The target is a DUF309 domain-containing protein from Bacillales, and the sequence shown may be just one domain of it: MYSQAYIDYLVHFHGDRDYFECHELLEEHWKKDERGHRNIIWVGLIQIAVSLYHHRRQNFAGAKRTMQKALAILTKEEENIAQLGLNYPSLLKLLRKQLALIDTYQPYKSINLPIEDPALLRACKQRSTDKQLVWLSASNLQNDAIVHRHSTRDRSDVIEERQANLLAKQNNR

Its site is mostly helical, a patch of aromatic and aliphatic side chains bordered by charged ones. Facing it is a 66-residue minibinder, which starts as: DELAEDAREALDALDSGSAEYSVPLRFAIFFAYVGWEQGDDDFDDGDLDEAERRRLRRVRERLREL

Predicted structure:
């Protein structure tokens, strides 16, 4: 029913709060479709995660720009949000509140997206267990590898995935 | 659109040799690509240093060639 990439986005968003992983999962999912057939809803969800990444690192300007872009997309996507098992009015209320907090320089606090479909919630909980993550955990601000990925520059998993994808394309051609 | 896919693959190959891309630069490159597809000039340059901003400009120039 729900794509694995979307479930894994939610699991990381609500588990270890690894917002960069959230971005990578949905970017790869969004890129699988041909240009002109890509669903902008994935970009909207990515913008939420990127905003929280910036907010947690006290980049309020980046957090504001990305949340504004998320809202600009998501206010036009009610049916897509509902099809993703999220409560549309609650989501918009949450994100507008988040934007106001960013705009007034309030400290980062993790948020939880309003999952409405019990089947999605069950899938996320099971997947969290499979990945040894605790569903709805607060951010661990002491986890430098996740909070400060920018400064660690650990790209080994992305490079390995890109190389595997390149080899797969060569073999399929 | 076969040309757009070929250009994206070439752009990824050009940039994939750099293991040093910061997370903010990865974000900015993604949003530059999205803006190009949507006909919108959007980017995230909040945490970029001068060298990274130069890299982003080159990405944007390559996208405009498509």
């Amino acid at each position: 029913m729900y794509s694995q990439a979307y479930i894994d986005y939610l699991v990381h968003f609500h588990g270890d709060r690894d917002y960069f992983e959230c971005h990578e999962l949905l970017e790869e999912h969004w890129k699988k479709d041909e240009r002109g057939h890509r669903n902008i809803i994935w970009v909207g969800l990515i913008q939420i995660a990127v905003s929280l990444y910036h907010h947690r690192r006290q980049n309020f300007a980046g957090a504001k720009r990305t949340m504004q872009k998320a809202l600009a997309i998501l206010t036009k996507e009610e049916e897509n949000i509902a099809q993703l098992g999220l409560n549309y009015p609650s989501l918009l209320k949450l994100l507008r509140k988040q934007l106001a907090l960013i705009d007034t320089y309030q400290p980062y606090k993790s948020i939880n997206l309003p999952i409405e479909d019990p089947a999605l919630l069950r899938a996320c909980k099971q997947r969290s267990t499979d990945k040894q993550l605790v569903w709805l955990s607060a951010s661990n601000l002491q986890n430098d590898a996740i909070v400060h990925r920018h400064s660690t520059r650990d790209r080994s998993d992305v490079i390995e995935e890109r190389q595997a994808n390149l080899l797969a394309k060569q073999n399929n051609r | 659109d076969e040309l757009a896919e070929d250009a994206r693959e070439a752009l990824d190959a050009l940039d994939s040799g750099s293991a040093e891309y910061s997370v903010p630069l990865r974000f900015a490159i993604f949003f530059a690509y999205v803006g190009w597809e949507q006909g919108d000039d959007d980017f995230d340059d909040g945490d970029l240093d001068e060298a990274e901003r130069r890299r982003l400009r080159r990405v944007r120039e390559r996208l405009r060639e498509l």

All structures and outcomes here are computed predictions, untested by experiment.

At the start, the binder's second helix lays V23, F27, F30, F31 and V34 across a target surface that includes F20, H23, W30, V43, I46, V50 and Y53. Binder R26 pairs with target E24 and E27, and binder E37 with target R38. Each design is made from, and compared with, the best one so far, called the reference.

Does the P24L design hold on to the target more tightly?

Result: Seemingly yes, its predicted grip tightens. Near the start of the second helix, proline rests against target H150, whereas leucine only grazes target Y53 and H54. The binder shifts, and its F27 gains contact with target H54. The benefit may come from this reseating more than from the leucine's own contacts. P24L is carried forward.

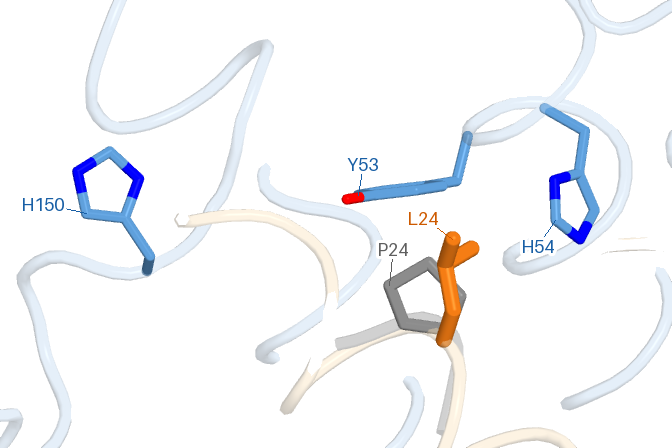
P24L beside target Y53, H54 and H150, with the old side chain in gray, the new one in orange and target residues in blue. Dashes in these pictures mark polar contacts in a single prediction; the text follows the consensus of the predictions, so the two can differ.

Does A19G+A32F+W36F+E37Y do anything to binding at all?

Result: Yes, it greatly weakens predicted binding. In the reference, binder A19 and A32 have little or no contact with the target, but W36 lies against target R35 and E37 forms a salt bridge with target R38. Tyrosine cannot supply that charge, which is one possible cause. The design has no reliable placement, however, and the changes cannot be judged separately.

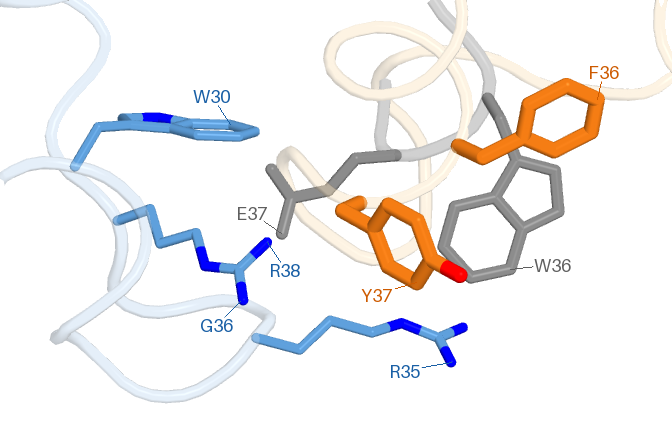
E37Y and W36F with target W30, R35, G36 and R38.

Would you estimate that R8V+D15T+A19K+F30S improves, impairs or maintains binding?

Result: It is predicted to impair binding severely. Binder R8, D15 and A19 only brush the target in the reference, while F30 nestles among target H23, E27, W30, V43 and I46. A small, polar serine would probably leave that space unfilled. This makes F30S the leading suspect, although it is not tried alone and no convincing complex emerges.

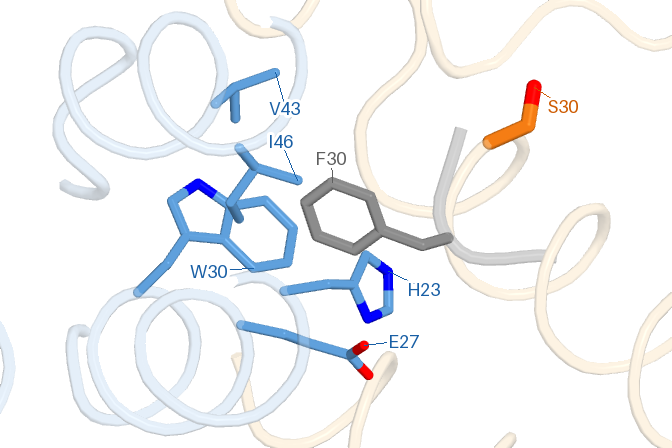
F30S, laid onto the reference pose, with target H23, E27, W30, V43 and I46.

What consequence would you predict from S22D for target engagement?

Result: Much weaker engagement is expected. Binder S22 sits in the loop before the second helix, in light contact with target R155. An aspartate near an arginine might look attractive, yet this design finds no dependable seat on the target. So faint a contact does not explain the loss.

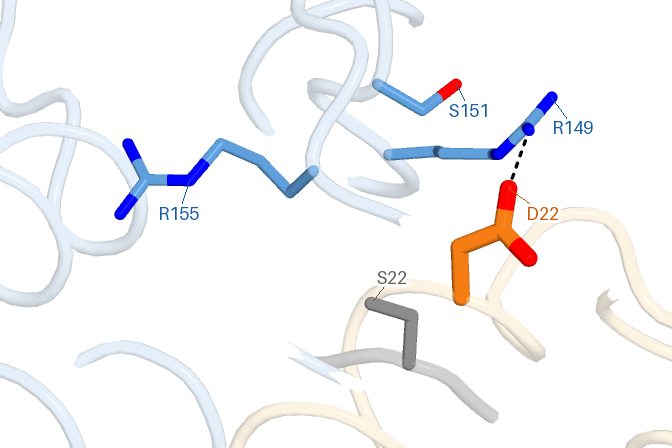
S22D with target R149, S151 and R155.

Suppose G46A were present. Would this become a poorer binder of the target?

Result: No, it is predicted to be a better one. This binder loop position only skims target R65, as glycine or as alanine, so the contacts offer no explanation. The pose does shift, and alanine may steady the loop by limiting backbone freedom. G46A joins P24L in the reference.

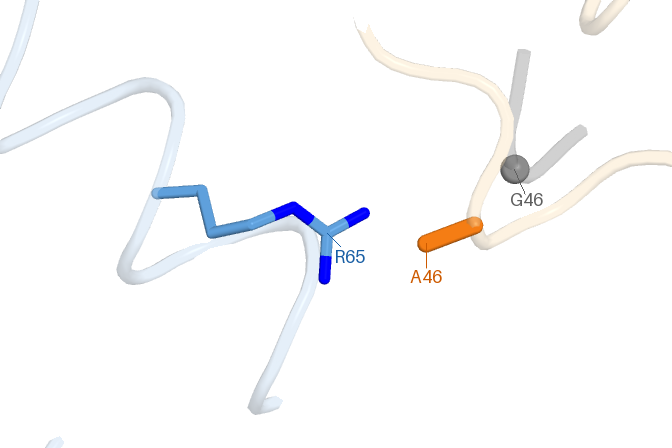
G46A near target R65, with the old binder laid onto the new pose.

Briefly, what does R26M do to binding?

Result: It sharply impairs predicted binding. Binder R26, in the second helix, leans on target F20 and forms a salt bridge with target E24. Methionine offers a long nonpolar chain without the charge, and the design cannot be placed with confidence. Packing alone is apparently not enough beside this acidic edge of the site.

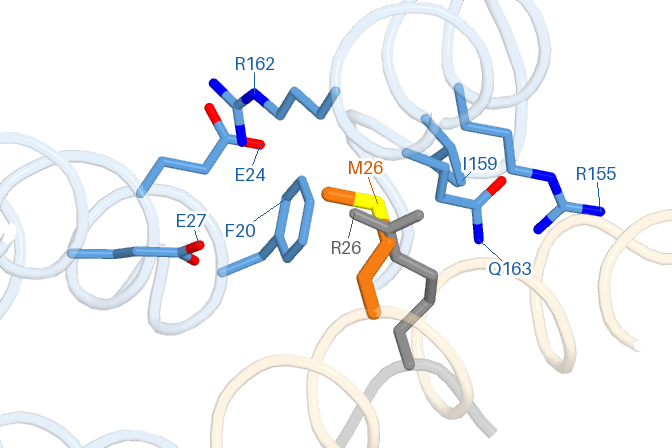
R26M with target residues including F20, E24, E27 and R155.

Does the E37P design grip the target more firmly?

Result: Seemingly not; its modelled grip loosens drastically, leaving no trustworthy pose. In the reference, binder E37 rests against target W30, pairs with target R35 and R38, and hydrogen-bonds to the backbone of target G36. Proline cannot make those polar interactions and may also distort the second helix. Either effect could account for the loss.

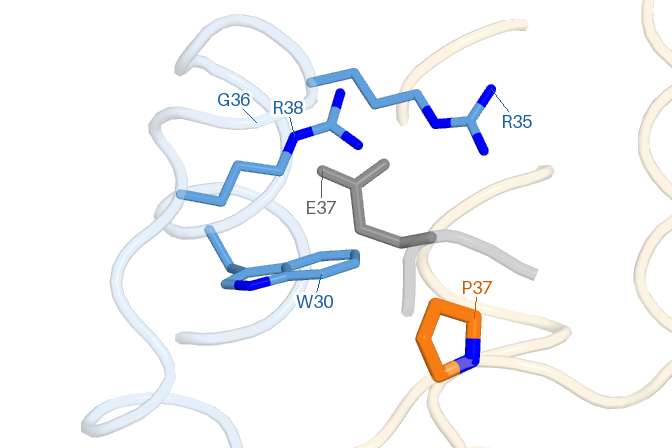
E37P, laid onto the reference pose, with target W30, R35, G36 and R38.

Does F31D make any difference to binding?

Result: Yes, it strengthens predicted binding. The phenylalanine lies against target I46, Q47 and V50, whereas aspartate hydrogen-bonds to Q47 and forms a salt bridge with target K69. As the binder shifts, its D44 replaces its D42 as another partner of K69. Position 31 seems to lie where the nonpolar patch meets a polar rim, so a matched charge can outdo a ring. F31D is carried forward.

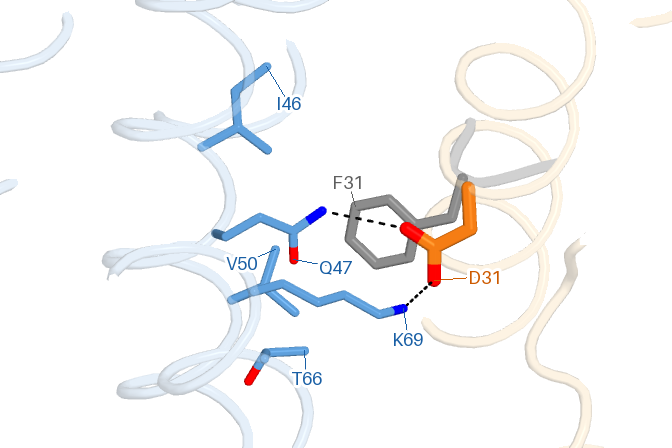
F31D with target I46, Q47, V50, T66 and K69.

Is D49S likely to improve, impair or maintain binding?

Result: It is expected to impair binding greatly. Neither side chain at this binder loop position keeps contact with the target, but the pose moves. Binder D15 and D44 lose their salt bridges to target K31 and K69, and binder Y33 loses its hydrogen bond to target R38. A new pairing of binder E20 with target R57 apparently does not compensate. The harm looks indirect, perhaps arising from altered loop shape or charge.

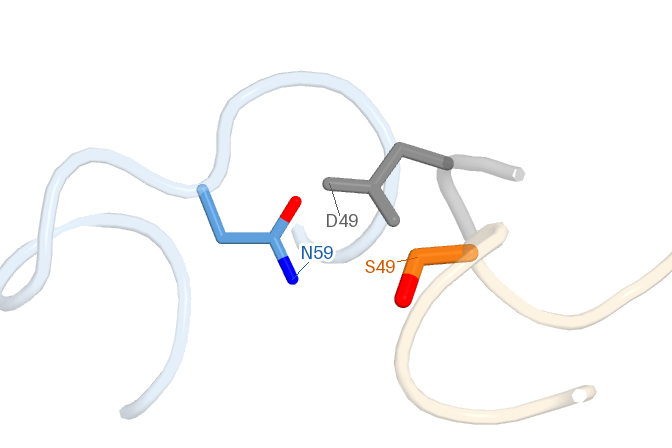
D49S and target N59, with the old binder laid onto the new pose.

What would E20G+D31F+W36F+E37Y mean for target engagement?

Result: Far weaker engagement is predicted, with no settled pose. Binder E20 has only a glancing contact to lose. Restoring F31, however, gives up the polar links to target Q47 and K69, while W36F and E37Y alter the residues holding the target loop from R35 to R38. That pair again accompanies a large loss, which is suggestive, but it is never separated from other changes.

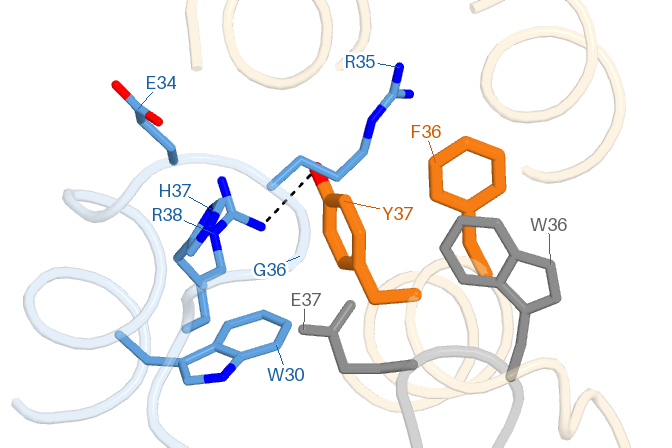
E37Y and W36F with target W30 and the loop from E34 to R38.

Suppose the binder carried V23S+D31Y+Y33D+D44W. Would it bind less well?

Result: Yes, far less well by prediction, and its placement is uncertain. In the reference, binder V23 contacts target F20, Y53, R149 and H150, while binder Y33 lies along target W30 and K31 and hydrogen-bonds to R38. Binder D31 and D44 pair with target K69, and D44 with R65 too. The changes remove both packing surface and matched charges, so no single one can be blamed.

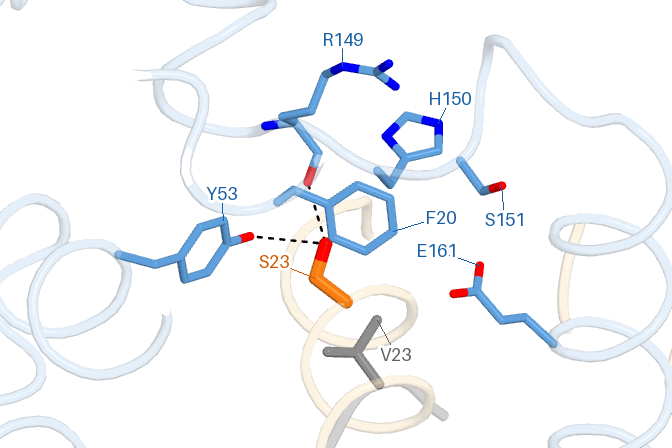
V23S with target residues including F20, Y53, R149 and H150.

In short, how does E20S affect binding?

Result: It has essentially no predicted effect. Glutamate in this binder loop grazes target H150, and after a shift in pose serine grazes target R153. Neither seems to contribute much, and the reference keeps E20.

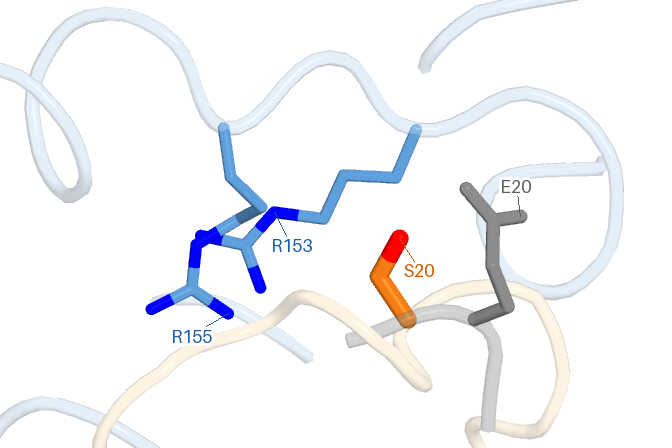
E20S near target R153 and R155, with the old binder laid onto the new pose.

Does the E20S+Y21F+V23P+D40S design hold the target more tightly?

Result: Seemingly yes, its computed hold is stronger. Of the new residues, only P23 steadily touches the target, keeping valine's contacts with F20 and Y53 but not those with R149 and H150. The binder shifts, bringing its A4 and L11 against target E34 and K31, although its D12 nears the like-charged target E28 and its Y33 loses the hydrogen bond to target R38. Proline often suits the start of a helix and E20S alone is neutral, but the credit cannot be assigned. All four changes enter the reference.

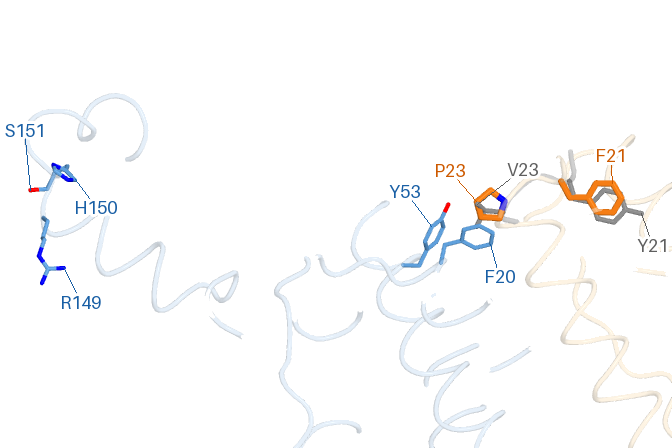
V23P and Y21F with target F20, Y53, R149, H150 and S151.

Does F27L alter binding at all?

Result: Yes, it weakens modelled binding a great deal. Leucine touches the same target residues as phenylalanine: F20, H23, V50 and Y53. Yet the binder moves, its L11 leaves target K31, its A4 trades target E34 for R35, and its R8 approaches the like-charged target R38. A flat ring probably fills this largely aromatic pocket in a way that a smaller, branched chain cannot.

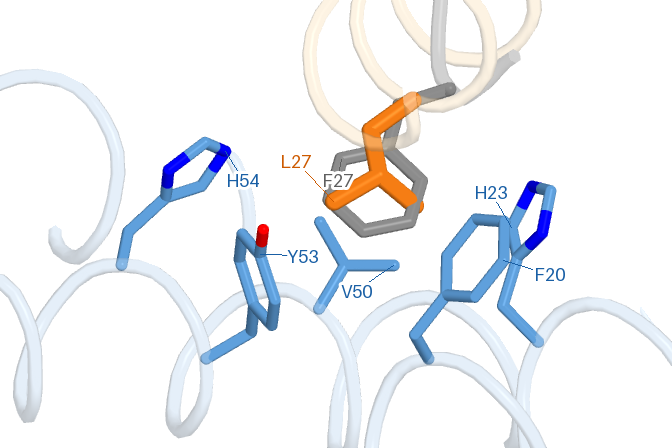
F27L with target F20, H23, V50, Y53 and H54.

Would you expect R26K to improve, impair or maintain binding?

Result: It is predicted to impair binding. Lysine keeps the contact with target F20 and the salt bridge to target E24, but loses the bridge to target E27. Binder A4 and L11 also lose their contacts as the pose shifts. Arginine's broad charged tip seems better able to span both glutamates. The loss is milder than with methionine on an earlier reference, consistent with charge doing part of the job.

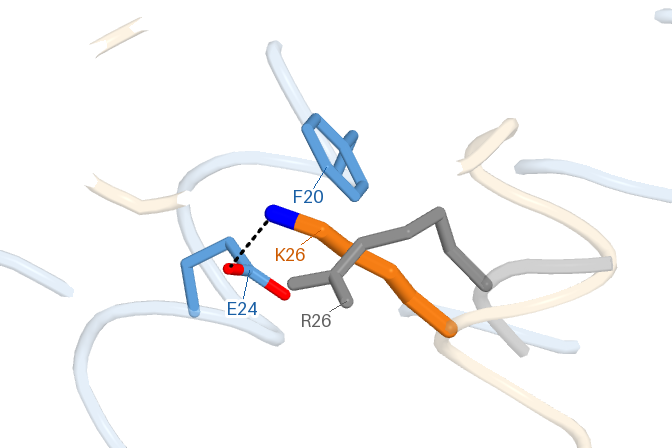
R26K near target F20 and E24, with the old binder laid onto the new pose.

What do you predict Q38D does to target engagement?

Result: Computed engagement stays about the same. Binder Q38, late in the second helix, only brushes target I40, and aspartate makes no lasting contact. Binder P23 picks up target R149 and H150 without evident benefit. The position appears peripheral, and the change is not kept.

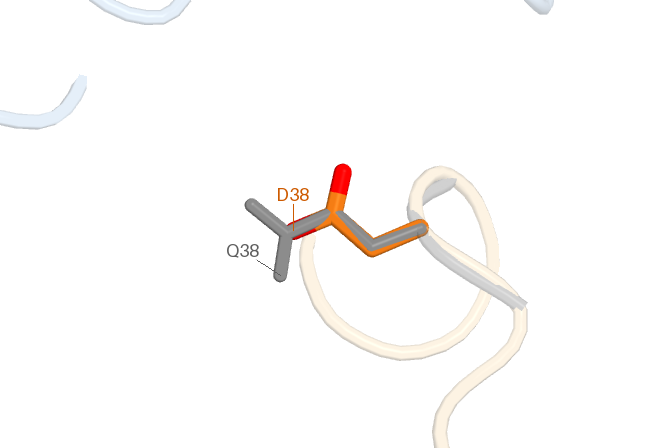
Q38D, with the old binder laid onto the new pose and no target residue near enough to draw.

The best design overall is E20S+Y21F+V23P+P24L+F31D+D40S+G46A, which has a confidently modelled interface and is predicted to bind far better than the start: DELAEDAREALDALDSGSASFSPLLRFAIFDAYVGWEQGSDDFDDADLDEAERRRLRRVRERLREL

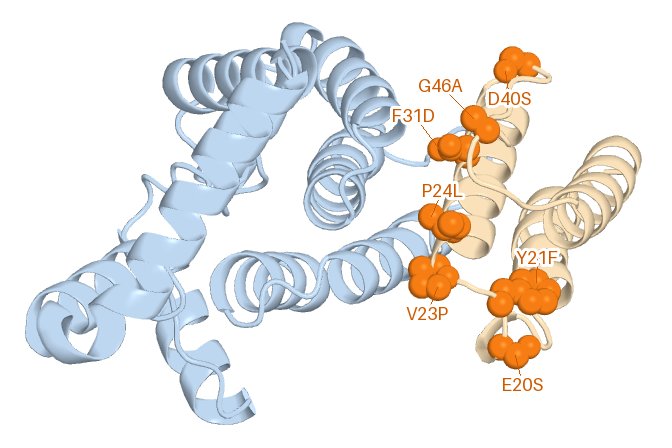
The whole final complex, with the target in pale blue, the binder in pale orange and side chains that differ from the start as orange spheres.

What, then, does this target want from a binder? The predictions favor a helix with a nonpolar face. Binder position 27 prefers phenylalanine to leucine against target F20, H23, V50 and Y53. F30 fills the neighboring space by target W30, V43 and I46, although its importance is inferred from contacts and a combined change. Binder P23, Y33 and V34 extend that face.

Around it, the predictions favor complementary charges: arginine at binder position 26 for target E24 and E27, aspartate at 31 for target Q47 and K69, and glutamate at 37, beside W36, for the target's R35 to R38 loop. Binder D44 and D47 meet target R65. Leucine at 24 and alanine at 46 help despite little direct contact.

The predictions argue against shrinking the central rings, replacing binder R26 with methionine or even lysine, and putting proline at 37. They also disfavor S22D and D49S, so a binder residue that hardly meets the target is not necessarily free to change.